The starting design is an antibody Fv modelled against ribosomal RNA large subunit methyltransferase H from Pseudomonadota, where it sits across helices and their neighbouring strand and loops.

Target: MKITLGVIGKCKAGSPEGEIIARYAERMKWTLNIREKDNASQQDEARFLQFCIAPGAKVVVLDERGKNISSPELAGIVENWMLSGCSEICFLIGGADGHLDSTRQKADLLLSFGRLTLPHILMRAVLTEQIYRIETIIGGHPYHRA

Starting design: VH: EVKLEESGGGLVQPGGSMKLSCAASGFDVSKYTMDWVRQSPEKGLEWVAEIQSKADKYAIHYAESVKGRFTVSRDDSKSSVYLQMNSLRAEDTGIYYCSGWLLRYWGQGTLVTVSA VL: QVVLTQSPGIMSASPGEKVTITCSASSSLDSMYWFQQKPGTSPKLWIYSTDYLASGVPARFRGSGSGTSYSLTISRMEAEDAATYYCQQSDKYPLTFGGGTKLEIK

The predicted pose of the binder on its target:
């Protein structure tokens, strides 16, 4: 499985969030590619995020309006995509002003991490851990204890 | 594989009309902005028209040189985009490209020659 | 409209040379795009969002810049890099292209 993470905001080298991201990215068997863009106009941010989407990829947009689901539920969705021939998933995290409607409407899954507000860099680290976690659930690795 | 295939070009007299078609495959066209871009030796690459997706309410924009003469449209059920060209002028001569996904993908182009 | 001025219009480079093509915008932009075109073919997206390489583009290419000044750089010229390169902006309607830079191999 190829995972592309398209995100607004650059993670500072050596930051705690950057180290968390690197740690889980090294543990994955799936390929993780992170594409970053500095904060810009909402329109320019959306254009970048939409370029992160590969043809045929499933698109997950992180948005407060999204579904708040468990890690096993997310793993089930991803596993169903894999069984249907999906080889790429693109996760999109917007900037402080959120996503345009056109970006949200490209989602195969509109996903929320809950009702709490998180900094987008921290959300990136949390998402990276969750991608690793769902990989372990699908593959039967004991990292996840359900 | 993403494919864009233009058709409908050819020779036309000044003042004439022509309709270009673009058939798209390999992606869900209904989600993306589609554009027409033309190329000539005199003007190089020139953006002509854009029609946005349903999510953006099918917003349309034209280059000033073609406003009132050209009409862009789309039929998402057929994965197709069209350019109706009326009142053609010699300066409209060029290769017309269909481009999609925010100018990410381009077709091979179709030649339009406006000559007496 | 935003006018994009490319420099140089034509240039030659020997294999292994560093190449820099510039694009100046008449007003400030958020991003620049670059396209490669070889004779008899359609333009190909080469660099998007100022500094990201399109799929299949060799790592020797780099995009940079901000505001009104942007560039495309080839760290080591190769024969296959001979082509015409266009900058393009999508910040403001009408969308506009630069006049192109024809890069030839010596």
């Amino acid at each position: 499985m190829k995972i592309t993470l398209g995100v607004i905001g650059k993670c500072k080298a050596g930051s705690p969030e950057g180290e968390i991201i690197a740690r889980y990215a090294e543990r994955m068997k799936w390929t993780l590619n992170i594409r970053e863009k500095d904060n810009a106009s909402q329109q320019d941010e959306a254009r970048f995020l939409q370029f992160c989407i590969a043809p045929g990829a499933k698109v997950v947009v992180l948005d407060e309006r999204g579904k708040n689901i468990s890690s096993p539920e997310l793993a089930g969705i991803v596993e169903n995509w894999m069984l249907s021939g999906c080889s790429e998933i693109c996760f999109l995290i917007g900037g402080a002003d959120g996503h345009l409607d056109s970006t949200r409407q490209k989602a195969d899954l509109l996903l929320s991490f809950g009702r709490l507000t998180l900094p987008h860099i921290l959300m990136r680290a949390v998402l990276t851990e969750q991608i690793y976690r769902i990989e372990t659930i699908i593959g039967g690795h004991p990292y996840h204890r359900a | 594989e993403v494919k864009l295939e233009e058709s409908g070009g050819g020779l036309v007299q000044p003042g004439g009309s022509m309709k270009l078609s673009c058939a798209a495959s390999g992606f869900d066209v209904s989600k993306y902005t589609m554009d027409w871009v033309r190329q000539s030796p005199e003007k190089g690459l020139e953006w002509v028209a854009e029609i946005q997706s349903k999510a953006d309410k099918y917003a349309i924009h034209y280059a000033e040189s073609v406003k009132g003469r050209f009409t862009v449209s789309r039929d998402d059920s057929k994965s197709s985009v069209y350019l109706q060209m009326n009142s053609l002028r010699a300066e409209d001569t060029g290769i017309y490209y269909c481009s999609g996904w925010l100018l990410r993908y381009w077709g091979q182009g179709t030649l339009v020659t406006v000559s007496a | 409209q935003v006018v994009l001025t490319q420099s140089p219009g034509i240039m030659s480079a020997s294999p292994g040379e560093k190449v820099t093509i510039t694009c100046s915008a008449s007003s400030s932009l958020d991003s620049m795009y670059w396209f490669q075109q070889k004779p008899g073919t359609s333009p190909k997206l080469w660099i998007y969002s100022t500094d990201y390489l399109a799929s299949g583009v060799p790592a020797r290419f780099r995009g940079s810049g901000s505001g009104t000044s942007y560039s495309l750089t080839i760290s080591r010229m190769e024969a296959e890099d001979a082509a015409t390169y266009y900058c393009q902006q999508s910040d403001k309607y009408p969308l506009t292209f630069g006049g192109g830079t024809k890069l030839e191999i010596k």

All structures and binding outcomes here are computed predictions, not measurements. Numbering is sequential along each chain; antibody residues are marked heavy or light, and the rest belong to the target.

At the centre, target F51 is surrounded by heavy L102 and R104 and light Y33, L45 and Y48. The heavy chain also covers target P55 and K106, while the light chain meets target F48 and polar residues from R35 to R47. Each mutant is made from, and compared with, the working design, meaning the best so far.

What does heavy D56→G do in CDR-H2?

Prediction: It is expected to enhance affinity, and the mutant becomes the working design. The aspartate only grazes target S102, and glycine makes no lasting contact. Elsewhere, contacts with target F51 and R35 are lost, so the interface does not explain the gain.

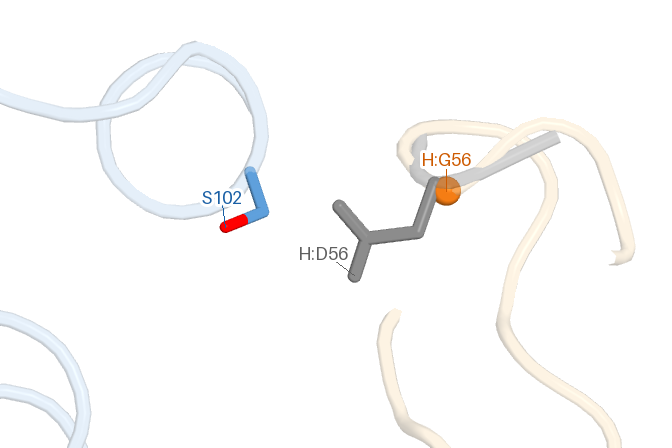
Heavy D56→G near target S102, with the old side chain gray, the new one orange and target residues blue. In every panel, a dashed line is a polar contact in that particular model; some don't hold up in repeat predictions, and the text doesn't count them.

How does light Y52→F in CDR-L2 fare?

Prediction: Predicted affinity is much lower. Phenylalanine lies against target R35 and F48 but lacks the hydroxyl for tyrosine's hydrogen bond to the E36 backbone. Light S49 also loses its bond to target K37. These losses may be costly in this particular sequence context.

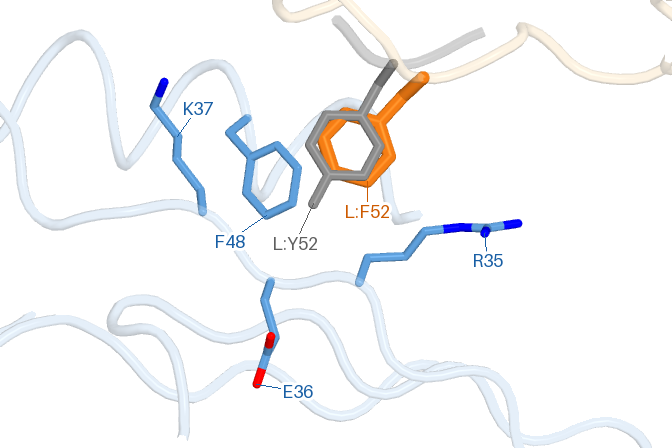
Light Y52→F with target R35, E36, K37 and F48.

What follows from heavy Y32→A + light S49→L, in CDR-H1 and CDR-L2?

Prediction: A large predicted loss. Alanine gives up the ring's packing against target K106, while leucine trades a hydrogen bond to K37 for nonpolar contact with F48, F51 and C52. The antibody shifts, gaining salt bridges but breaking the bond from heavy W101 to target Q50. Neither substitution can be blamed alone.

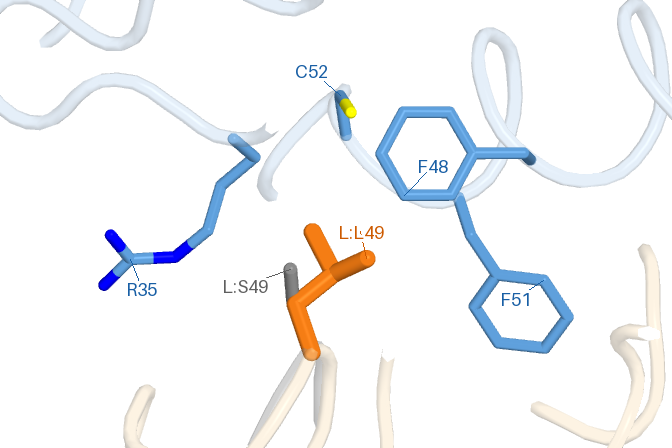
Light S49→L with target R35, F48, F51 and C52, the old binder overlaid on the new pose.

What about heavy K31→Q + heavy W101→P, in CDR-H1 and CDR-H3?

Prediction: This mutant is predicted to bind more weakly. The packing and backbone hydrogen bond of heavy K31 at target K106 dwindle to a glancing contact. Proline has neither tryptophan's broad ring to cover target I53 and P55 nor its NH to donate to the Q50 backbone. Either change could contribute.

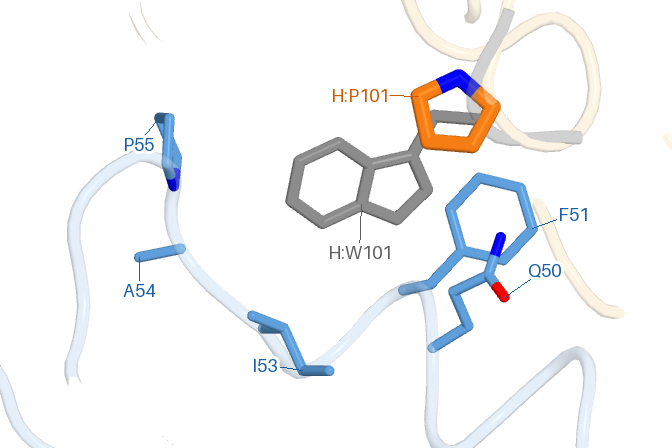
Heavy W101→P with target Q50, F51, I53, A54 and P55.

Does heavy K54→E, a charge reversal in CDR-H2, matter?

Prediction: Predicted affinity is about the same, and the working design stands. Lysine has no stable contact and glutamate merely brushes target Q105, consistent with a peripheral position.

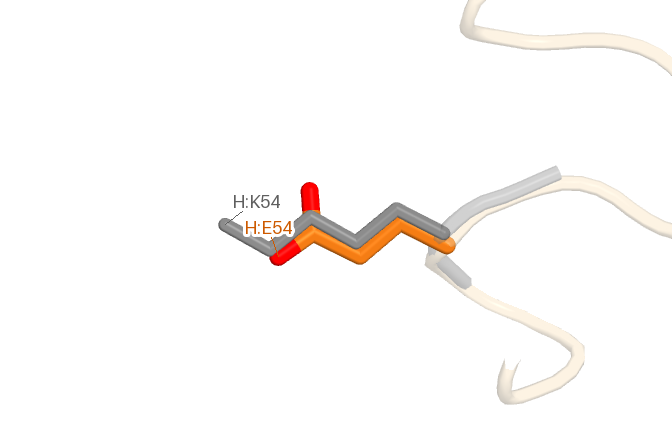
Heavy K54→E, with no target residue near enough to draw.

And heavy K54→E + light A54→E, the latter in CDR-L2?

Prediction: The pair is predicted to bind more tightly, and both are carried forward. Neither position holds a target contact before or after, but heavy R104 regains its hydrogen bond to the target F51 backbone, and light Y52 again meets target R35. Since heavy K54→E alone changes little, light A54→E probably helps indirectly, by itself or in combination.

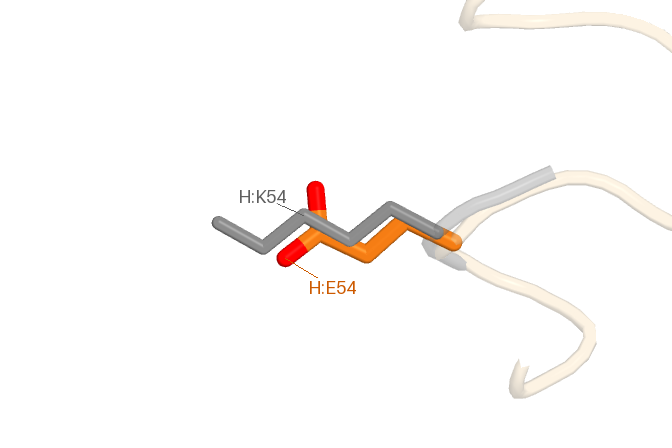
Heavy K54→E in the double mutant, with no target residue in drawing range.

What is the effect of light S31→G in CDR-L1?

Prediction: It is expected to reduce affinity. Serine's hydrogen bond to target D44 disappears, as do those from light D30 to target S41 and light S49 to target K37. The small hydroxyl seems to help organise this polar patch.

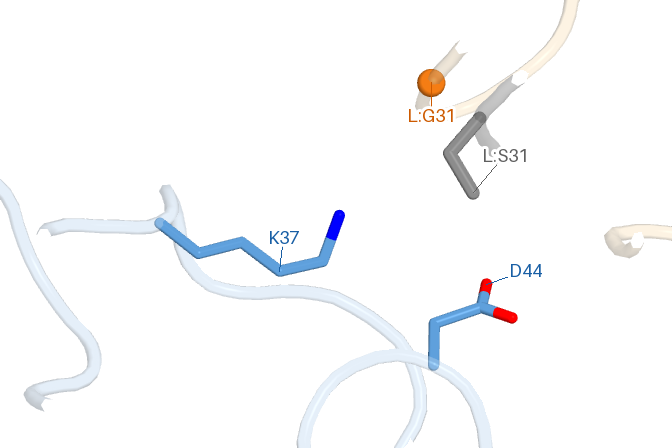
Light S31→G with target K37 and D44.

How does light D30→L + light D91→L, in CDR-L1 and CDR-L3, turn out?

Prediction: The mutant is predicted to bind far more weakly. Both aspartates lie near target D44, so removing their charge might seem helpful. Yet light D30 also hydrogen-bonds to target S41. Its replacement only rests against D44, and light L91 finds no steady partner. Polar interactions apparently outweigh any repulsion here, though the two substitutions cannot be separated.

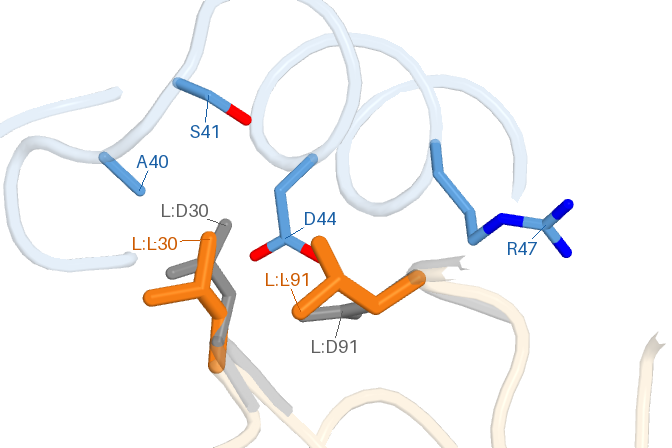
Light D30→L + light D91→L with target A40, S41, D44 and R47.

What happens with light Y52→F + light Y93→K, in CDR-L2 and CDR-L3?

Prediction: A predicted gain, and both substitutions enter the working design. Phenylalanine again forfeits the backbone hydrogen bond, while staying against target E36 and F48. Light position 93 makes no stable contact in either form. Across the interface, heavy K31 gains a salt bridge to target D108 and a bond to the K106 backbone, and heavy A55 bonds to target Q105. Given the earlier result for light Y52→F alone, the difference may come from the new lysine, the glutamates added since, or both.

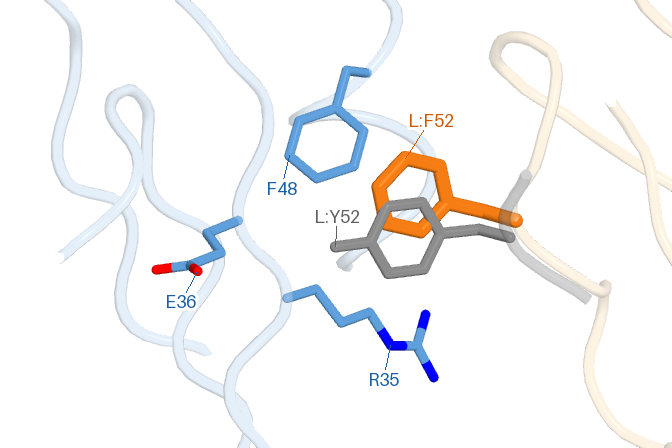
Light Y52→F with target R35, E36 and F48.

What does the framework substitution light Y48→R do?

Prediction: It is expected to reduce affinity sharply. Tyrosine hydrogen-bonds to target R35 and nestles against F48 and F51. Arginine would plausibly repel R35 and fit those rings poorly, but the mutant has no reliable modelled pose to check this against.

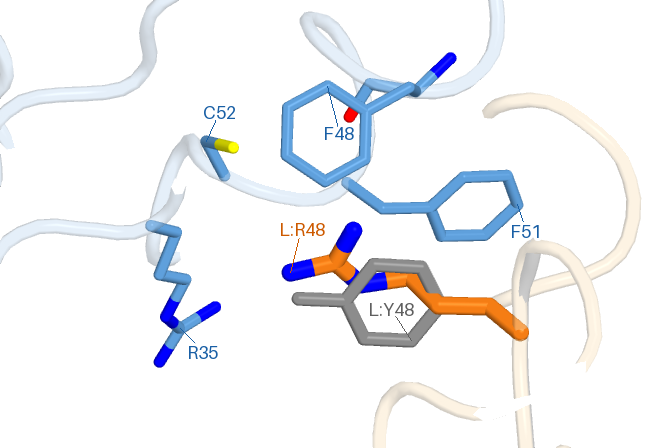
Light Y48→R laid onto the earlier pose, with target R35, F48, F51 and C52.

Does heavy E54→L in CDR-H2 make a difference?

Prediction: Expected affinity is essentially unchanged, so glutamate stays. Both side chains only skim target Q105. Heavy W101 loses its packing against target Q50, with no evident cost.

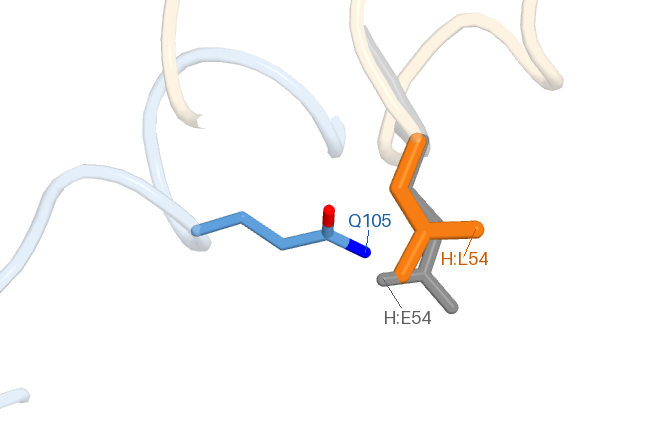
Heavy E54→L beside target Q105.

How does light S31→A in CDR-L1 compare?

Prediction: Predicted affinity is far lower. Alanine cannot hydrogen-bond to target D44 and touches F48 instead. The antibody moves, forming some new contacts while heavy V2 leaves target P55 and heavy K31 loses contacts with target K106. Together with the glycine mutant, this points to the serine hydroxyl as important.

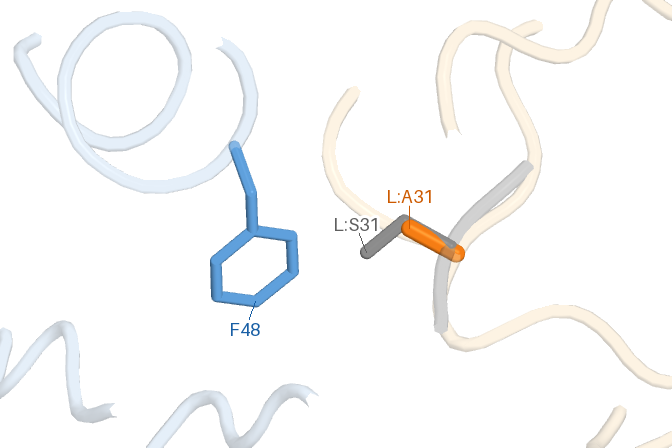
Light S31→A with target F48, the old binder overlaid on the new pose.

What comes of heavy W101→L + light D30→E, in CDR-H3 and CDR-L1?

Prediction: A predicted loss. Leucine gives up the hydrogen bond to the target Q50 backbone and the packing against I53 and P55. Glutamate keeps the bond to target S41 and adds one to its backbone. Losing tryptophan is thus the likelier cause, although no mutant isolates it.

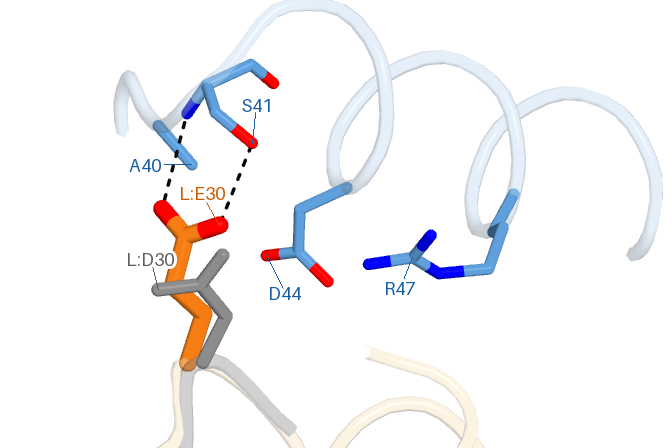
Light D30→E with target A40, S41, D44 and R47.

What about heavy R104→H + heavy Y105→D, both in CDR-H3?

Prediction: This pair is predicted to bind much more weakly. Arginine hydrogen-bonds to the backbone of target F51 and I53, and tyrosine covers P55. The shorter histidine may not reach, and aspartate is a poor partner for a proline ring. This remains inference, as the mutant cannot be placed with confidence.

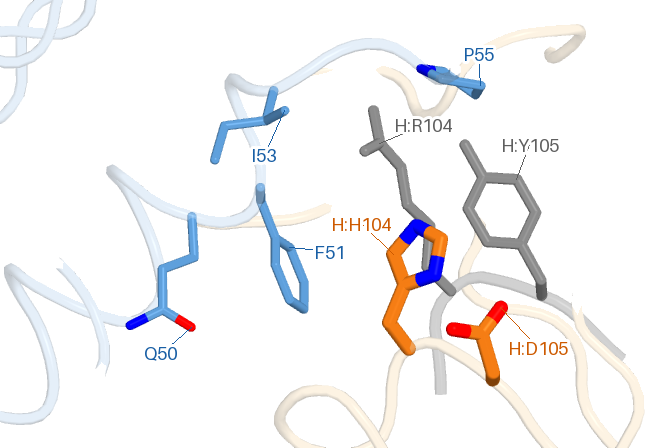
Heavy R104→H + heavy Y105→D with target Q50, F51, I53 and P55.

The best design overall carries heavy K54→E + heavy D56→G + light Y52→F + light A54→E + light Y93→K. Its interface is confidently modelled, and its predicted affinity is much higher than at the start.

Final design: VH: EVKLEESGGGLVQPGGSMKLSCAASGFDVSKYTMDWVRQSPEKGLEWVAEIQSEAGKYAIHYAESVKGRFTVSRDDSKSSVYLQMNSLRAEDTGIYYCSGWLLRYWGQGTLVTVSA VL: QVVLTQSPGIMSASPGEKVTITCSASSSLDSMYWFQQKPGTSPKLWIYSTDFLESGVPARFRGSGSGTSYSLTISRMEAEDAATYYCQQSDKKPLTFGGGTKLEIK

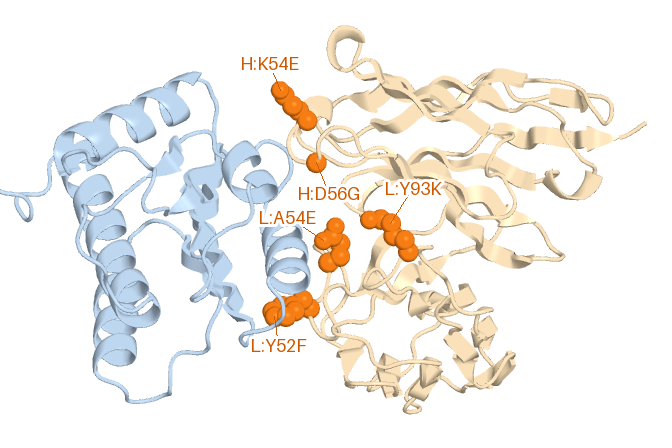
The final complex, with the target pale blue, the binder pale orange and side chains that differ from the start as orange spheres.

For this target, the predictions favor aromatic and nonpolar cover over F48, F51 and P55, secured by hydrogen bonds: light Y48 to target R35, and heavy W101 and R104 to the target backbone. Around target K37, S41, D44 and R47, they favor small polar or acidic side chains, as in light S31, S49, D30 and D91. Heavy K31 and Y32 hold the edge at target K106, with the lysine also pairing with D108.

The predicted gains all include substitutions at positions with little direct contact, and light F52 is favored only in combination with other changes. The predictions argue against shrinking the large CDR-H3 side chains, putting a positive charge at light position 48, or stripping hydrogen-bonding groups from the patch around target D44, even where like charges sit close together.